# Designing a nanobody against ACR

The target, ACR: MRTWRDGDGTLTVDTKSEAEPGARAREVPLRIAASYRARTKGLLGRDGIEGAMMLTPCGSVHTFRMRFPIDVAYLDRKFRVLAVTTMKPGRLGLPRLRARHVVEAEAGAMERWGVRPGVRLELKAASATAP

The starting nanobody (numbered sequentially, as is the target): EVQLVESGGGLVQAGGSLRLFCAASGFTISNYNIAWLRQAPGKRREWVALIFTDGVAYYADSVKDRFTISRDNAKNTVSLQMNSLKPEDTAIYFCARYPGFAFDLWGQGTQVTVSS

A model of the two together, with the target as the first chain:
Amino acid sequence: MRTWRDGDGTLTVDTKSEAEPGARAREVPLRIAASYRARTKGLLGRDGIEGAMMLTPCGSVHTFRMRFPIDVAYLDRKFRVLAVTTMKPGRLGLPRLRARHVVEAEAGAMERWGVRPGVRLELKAASATAP
Amino acid sequence: EVQLVESGGGLVQAGGSLRLFCAASGFTISNYNIAWLRQAPGKRREWVALIFTDGVAYYADSVKDRFTISRDNAKNTVSLQMNSLKPEDTAIYFCARYPGFAFDLWGQGTQVTVSS
Repeated sequence: MRTWRDGDGTLTVDTKSEAEPGARAREVPLRIAASYRARTKGLLGRDGIEGAMMLTPCGSVHTFRMRFPIDVAYLDRKFRVLAVTTMKPGRLGLPRLRARHVVEAEAGAMERWGVRPGVRLELKAASATAP
Repeated sequence: EVQLVESGGGLVQAGGSLRLFCAASGFTISNYNIAWLRQAPGKRREWVALIFTDGVAYYADSVKDRFTISRDNAKNTVSLQMNSLKPEDTAIYFCARYPGFAFDLWGQGTQVTVSS
């Protein structure tokens, strides 16, 4: 069983429907929120986000007290996208029983990255740097 | 060992009022955000109200101005006052803990039936 820790990582989007050479996989900088505190905080207190944030485990998203809209991708245990939605501030998303992970990004980013239902995402934690 | 238990459900005429209670055991409810959700037969579960630990509350548009969520820390409960009830409010009502990323503890639910 994979155990995630707070930290940085990389999100890779595998869109096999892409026919364009050299556009195989898009790599996106990732922040991982796995602790109770990090998942509770999410993107609160920010004016925007570069790249993506994964909350894991996570099955529900709210945007109360947020200052900007976000795109939200809900993922199953195997990191396949179940749904993508754009949430304005001041919203509570529906509970999603199959969701195990959530990826958040700036509004519009999921479309630009090709993140849509059925797509499998690859999420890798950055290796710890030895002291 | 930790539980949430809903009570106060029942049958009520349209236009009437009902108060639901969500009682916590095994933990201090005032340290957690608490939500009320509901599920009507054949429908998806939907959120109704959410109260944060600092007492700020939010409501779904369909119940705003008719429902009020509040805390009673002395009794270790959260309540939902439901006024101006409509047949569309008929559902099983659940309370749940909501740290902001999942509903991590659920009650068993209490039935509310609003007759026309």

All structures and binding effects here were predicted by computation, not measured in a laboratory.

## Trial 1: tyrosine 32 to tryptophan, valine 56 to alanine, phenylalanine 103 to glutamine

The binder's Tyr32 (CDR1) and Val56 (CDR2) grazed the target's Tyr36 and Arg65, respectively, while its Phe103 (CDR3) rested on Ser60 and Pro95. The variant was predicted to bind better and became the parent sequence.

The pose shifted. Trp32 lay against the target's Tyr36, Ala56 still grazed Arg65, and Gln103 had no stable partner. The larger ring at 32 may have helped, though no mutation was tested alone.

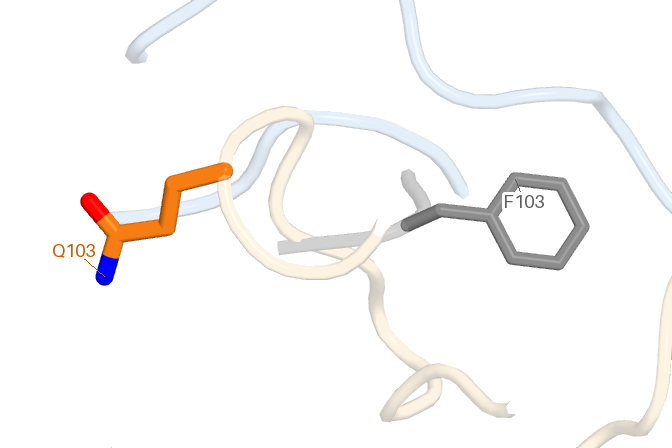
Phenylalanine 103 to glutamine, with no target residue near enough to draw; close-ups show old side chains gray, new ones orange and target residues blue. Throughout, dashed lines are the polar contacts of just the one model drawn; only those that persist from model to model count as bonds in the text.

## Trial 2: phenylalanine 52 to leucine, phenylalanine 101 to tyrosine

The binder's Phe52 (CDR2) touched the target's His62, Phe64 and Arg65, and its Phe101 (CDR3) touched Pro57. With these mutations, the binder appeared to bind more tightly in the prediction, and both were kept.

Leu52 retained only Arg65. Tyr101 kept Pro57 and hydrogen-bonded to the target's Arg39, so its added hydroxyl plausibly contributed.

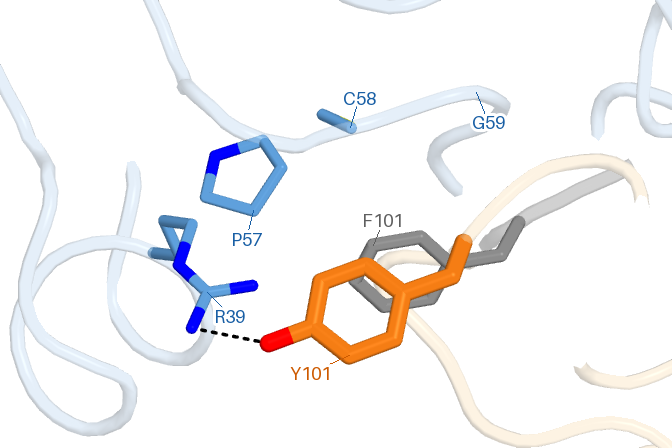
Phenylalanine 101 to tyrosine, with target Arg39, Pro57, Cys58 and Gly59.

## Trial 3: leucine 52 to isoleucine, tyrosine 58 to phenylalanine

In CDR2, Leu52 touched the target's Arg65, while Tyr58 lay against Phe64 and hydrogen-bonded to Arg65. Predicted binding was looser than the parent's, and the parent stayed.

Both replacements kept their packing, but Phe58 lacked the hydroxyl for the hydrogen bond. The binder's Tyr101 also lost its bond to Arg39. These polar losses may have outweighed a new backbone bond from the binder's Gly100 to Ser60.

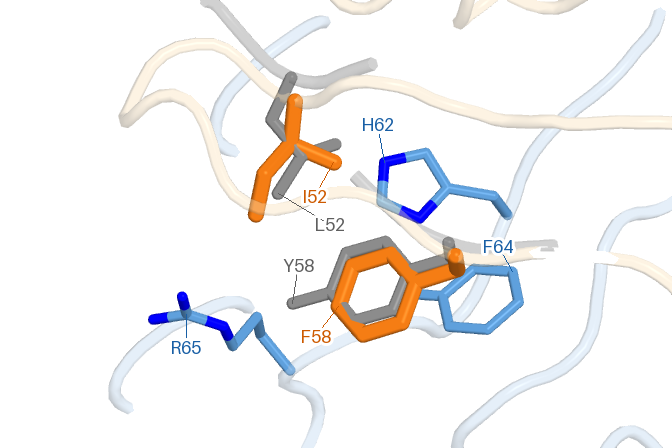
Tyrosine 58 to phenylalanine and leucine 52 to isoleucine, with target His62, Phe64 and Arg65.

## Trial 4: aspartate 54 to glycine, proline 99 to phenylalanine

The binder's Asp54 (CDR2) formed a salt bridge with the target's Arg65, and its Pro99 (CDR3) nestled against Arg39, Thr40 and Leu55. Relative to the parent, these mutations made a far poorer predicted binder and were dropped.

The variant could not be placed reliably. Glycine removed the charge pairing, and phenylalanine may have crowded the target's helix.

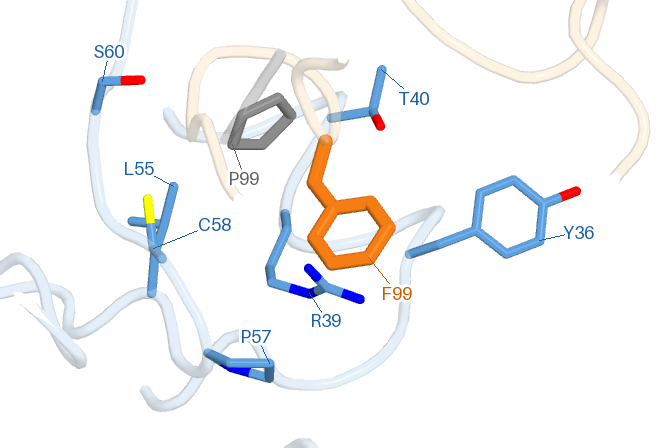
Proline 99 to phenylalanine, overlaid on the parent's pose, with target Tyr36, Arg39, Thr40 and Leu55.

## Trial 5: tyrosine 58 to lysine, tyrosine 98 to arginine

The binder's Tyr58 engaged Phe64 and Arg65. Its Tyr98 (CDR3) touched the target's Ser60, Val61, His62, Leu92 and Pro95 and hydrogen-bonded to the Gly93 backbone. The variant was predicted to bind much worse and was discarded.

No dependable pose emerged. Flexible, positive side chains presumably replaced the rings poorly, and lysine may have repelled the target's Arg65.

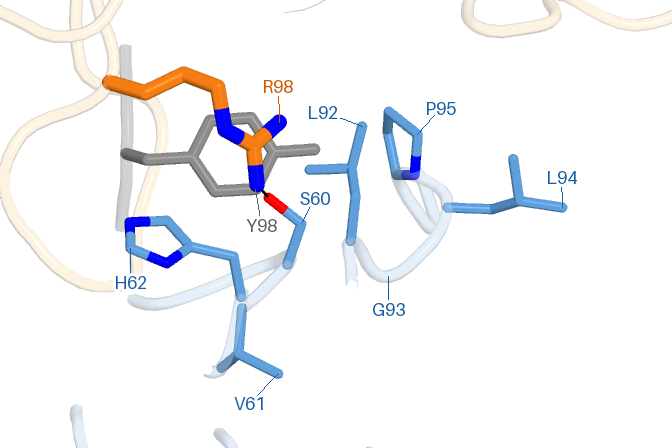
Tyrosine 98 to arginine, with target Ser60, His62, Leu92 and Pro95.

## Trial 6: asparagine 31 to methionine, glycine 100 to aspartate

The binder's Asn31 (CDR1) touched the target's Tyr36, and its Gly100 (CDR3) made backbone hydrogen bonds with Gly59 and Ser60. With these mutations, modelled binding appeared much weaker, so neither was kept.

Met31 still touched Tyr36 and added a backbone bond, Asp100 kept the backbone pairing, and the binder's Tyr101 lost its bond to Arg39. These modest changes did not explain so large a drop.

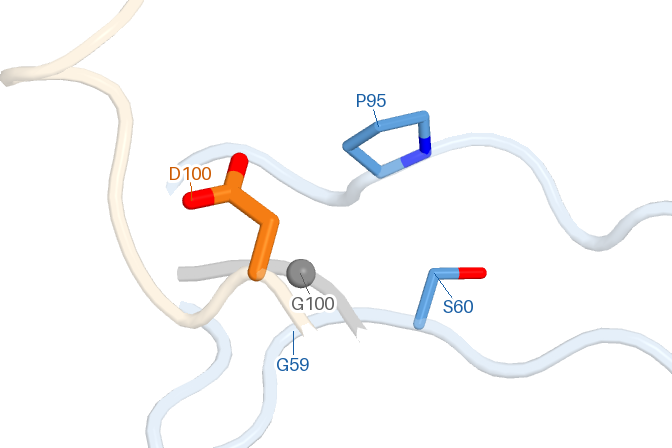
Glycine 100 to aspartate, with target Gly59, Ser60 and Pro95.

## Trial 7: isoleucine 29 to leucine, proline 99 to alanine

The binder's Ile29 (CDR1) had no stable target contact, while its Pro99 sat against Arg39, Thr40 and Leu55. Predicted binding was tighter, and this variant became the parent sequence.

Leu29 remained uninvolved, and Ala99 touched the target's Tyr36 and Arg39. The pose shifted, with the binder's Gly100 backbone now bonding to His62 and its framework Arg45 reaching Pro95. Removing proline's ring may have let CDR3 settle differently, although Leu29 could have contributed indirectly.

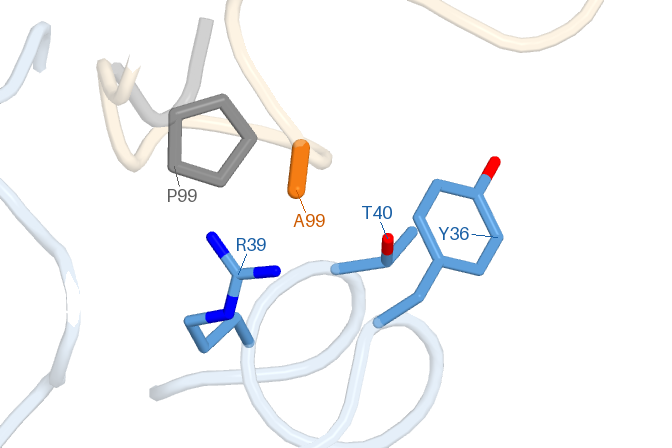
Proline 99 to alanine, with target Tyr36, Arg39 and Thr40.

## Trial 8: asparagine 31 to valine, tryptophan 32 to glutamate, glycine 100 to threonine

The binder's Asn31 made a backbone hydrogen bond to the target's Tyr36, its Trp32 leaned on that same residue, and its Gly100 bonded to His62. The mutations made a far poorer predicted binder than the parent and were dropped.

In a shifted pose, Val31 only brushed Tyr36, Glu32 touched and hydrogen-bonded to it, and Thr100 paired with the target's Gly59 instead of His62. Losing the large ring or glycine's flexibility could have been responsible.

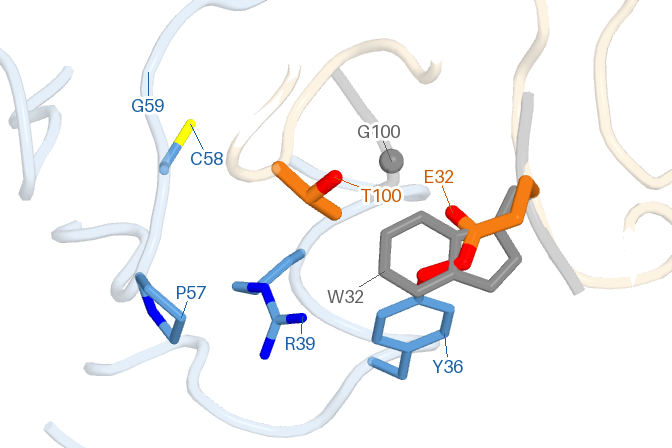
Glycine 100 to threonine and tryptophan 32 to glutamate, with target Tyr36, Arg39 and Gly59.

## Trial 9: glycine 100 to histidine, tyrosine 101 to isoleucine

Beside Gly100 and its bond to His62, the binder's Tyr101 now sat among the target's Gly42, Leu44, Leu55, Val61, His62, Met66 and Glu104. It hydrogen-bonded to Glu104 and to the backbones of Leu43 and His62. The variant was expected to bind much worse, and the parent stayed.

Its pose was uncertain. Isoleucine lacked the reach and hydroxyl that seemed to suit this pocket, and histidine may have crowded the loop.

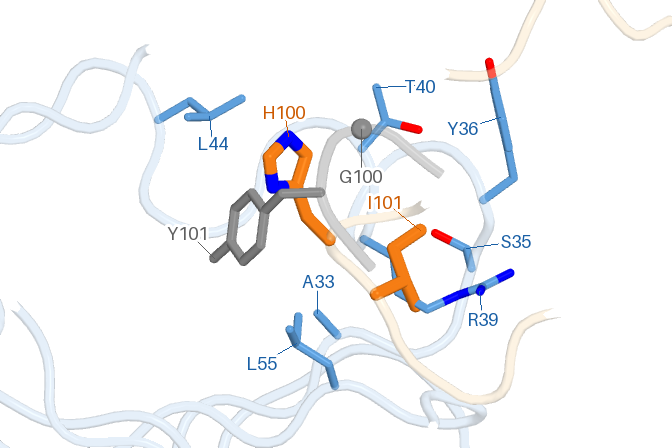
Tyrosine 101 to isoleucine and glycine 100 to histidine, overlaid on the parent's pose, with target Tyr36, Arg39, Leu44 and Leu55.

## Trial 10: leucine 52 to glycine, tyrosine 58 to arginine, alanine 99 to serine

The binder's Leu52 and Tyr58 both engaged the target's Arg65, Tyr58 also met Phe64, and Ala99 touched Tyr36 and Arg39. With these mutations, the modelled binder appeared to hold far less tightly and was set aside.

Gly52 lost contact, and the binder's Arg58 kept only Phe64. Ser99 added hydrogen bonds to the target's Tyr36 and Thr40, which apparently could not offset the weakened grip on Arg65.

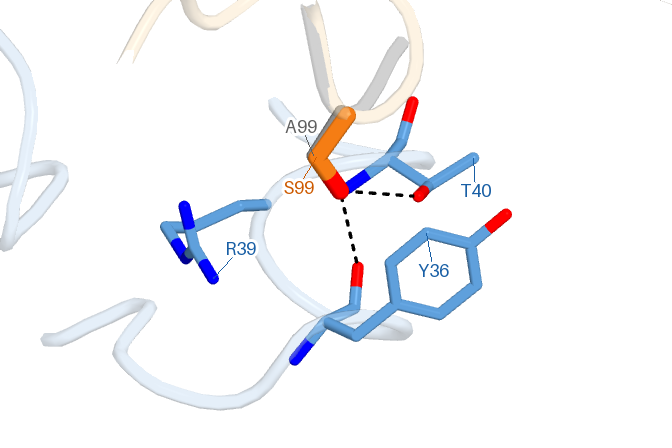
Alanine 99 to serine, with target Tyr36, Arg39 and Thr40.

## Trial 11: alanine 99 to proline, tyrosine 101 to phenylalanine

The binder's Ala99 rested on the target's helix at Tyr36 and Arg39, and its Tyr101 filled the pocket. Predicted binding was much looser, and the parent stayed.

Both mutations restored starting residues, and the pose shifted. Pro99 returned to the target's Arg39, Thr40 and Leu55, while Phe101 touched only Pro57. Tyrosine had also lain outside the pocket when paired with proline, suggesting that entry depended on loop shape and perhaps the hydroxyl too.

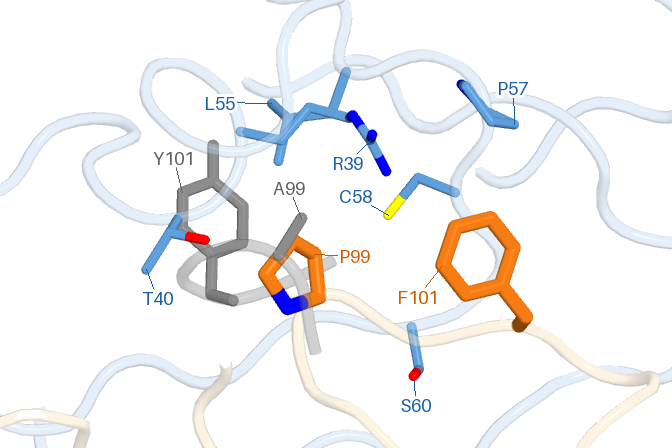
Tyrosine 101 to phenylalanine and alanine 99 to proline, with target Arg39, Thr40, Leu55 and Pro57.

## Trial 12: leucine 50 to phenylalanine, glutamine 103 to histidine, aspartate 104 to glutamate

The binder's Leu50 (CDR2) touched the target's His62 and Phe64. In CDR3, Gln103 now hydrogen-bonded to the Gly59 and Ser60 backbone, and Asp104 touched Pro57 and formed a salt bridge with Arg39. Relative to the parent, the variant was a far poorer predicted binder and was discarded.

The pose moved. Phe50 added the target's Leu92, but His103 only skimmed Leu97 and the binder's Glu104 had no stable partner. Keeping the negative charge did not preserve the salt bridge, so geometry probably mattered.

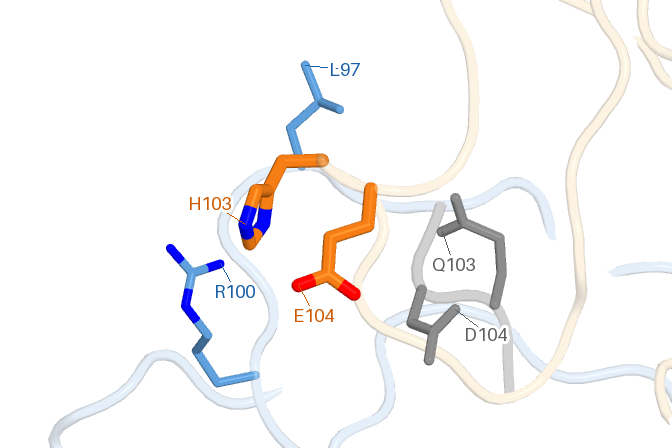
Glutamine 103 to histidine and aspartate 104 to glutamate, with target Leu97 and Arg100.

## Trial 13: alanine 99 to isoleucine, tyrosine 101 to leucine, glutamine 103 to threonine

The binder's Ala99 met the target's helix, its Tyr101 occupied the pocket, and its Gln103 paired with Gly59 and Ser60. The variant was predicted to bind much worse and was not kept.

No trustworthy pose was found. Leucine could not supply tyrosine's side-chain hydrogen bonds, and the beta-branched isoleucine and threonine may have distorted CDR3.

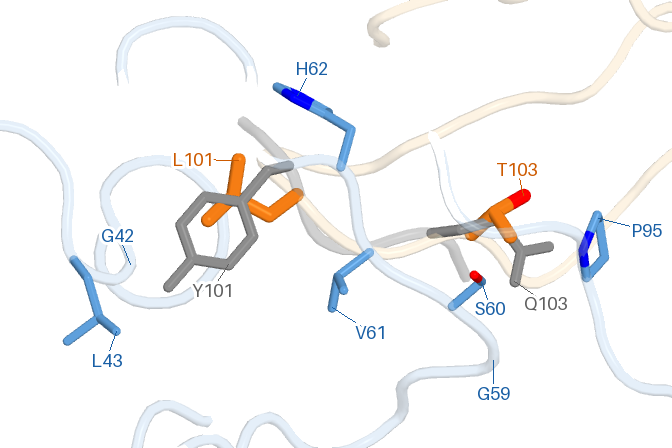
Tyrosine 101 to leucine and glutamine 103 to threonine, with target Leu43, Gly59, Ser60 and His62.

## Trial 14: glutamine 103 to valine, aspartate 104 to phenylalanine

The binder's Gln103 bonded to the target's Gly59 and Ser60, and its Asp104 paired with Arg39. With these mutations, predicted binding appeared far weaker, and the parent stayed.

In a shifted pose, Val103 lost contact and Phe104 lay against the target's Gly59, Ser60 and Pro95. Nonpolar packing seemed a poor substitute for the hydrogen bonds and salt bridge.

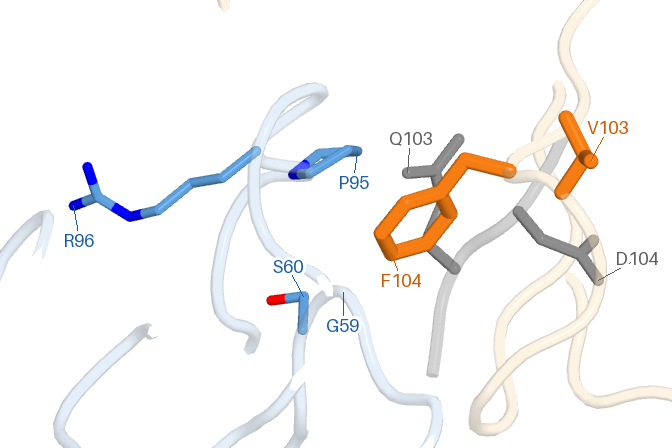
Aspartate 104 to phenylalanine and glutamine 103 to valine, with target Gly59, Ser60 and Pro95.

## Trial 15: leucine 50 to serine, tyrosine 58 to phenylalanine

The binder's Leu50 touched the target's His62 and Phe64, and its Tyr58 engaged Phe64 and Arg65. Predicted binding was much looser, and the mutations were dropped.

The complex could not be modelled with confidence. Serine likely left Phe64 less covered, while phenylalanine again removed the hydroxyl that had bonded to Arg65.

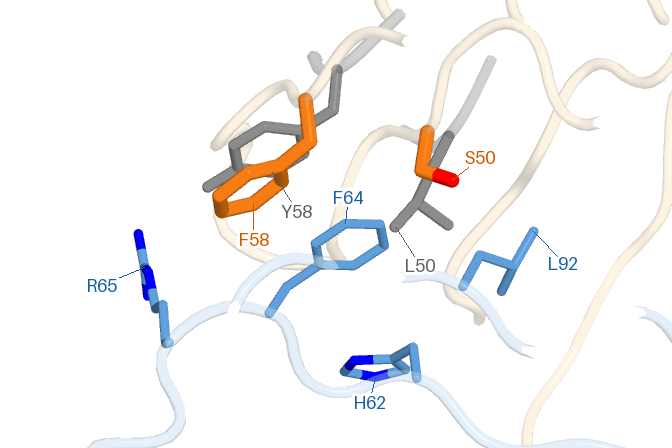
Leucine 50 to serine and tyrosine 58 to phenylalanine, with target His62, Phe64, Arg65 and Leu92.

## What ACR wants from a binder

The best design came from trial 7 and carried the mutations of trials 1, 2 and 7. It had a confidently modelled interface and was predicted to bind far better than the start.

Its sequence: EVQLVESGGGLVQAGGSLRLFCAASGFTLSNWNIAWLRQAPGKRREWVALILTDGAAYYADSVKDRFTISRDNAKNTVSLQMNSLKPEDTAIYFCARYAGYAQDLWGQGTQVTVSS

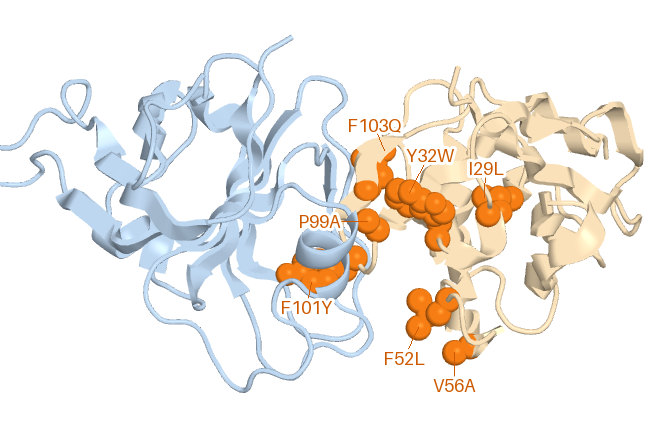
The final complex, with the target pale blue, the binder pale orange and the mutated side chains as orange spheres.

Because mutations always came in groups, the preferences at single positions were inferred. The predictions favored a CDR3 built around Tyr101, with its ring among the target's Leu44, Leu55, Val61 and Met66 and hydrogen bonds to the target's Leu43, His62 and Glu104. Around it they favored a small Ala99, a flexible Gly100, Gln103 against the target's Gly59 and Ser60 backbone, and Asp104 opposite Arg39.

Elsewhere on the binder, they favored Trp32 against the target's Tyr36, Tyr98 against Val61 and His62, and Leu50 and framework Trp47 against Phe64. The target's Arg65 was best served by the binder's Leu52, an acidic Asp54 and the hydroxyl of Tyr58.

The predictions argued against proline or bulk at binder position 99, any side chain at 100, replacing the tyrosines at 58, 98 and 101, and trading the polar contacts at 103 and 104 for nonpolar ones.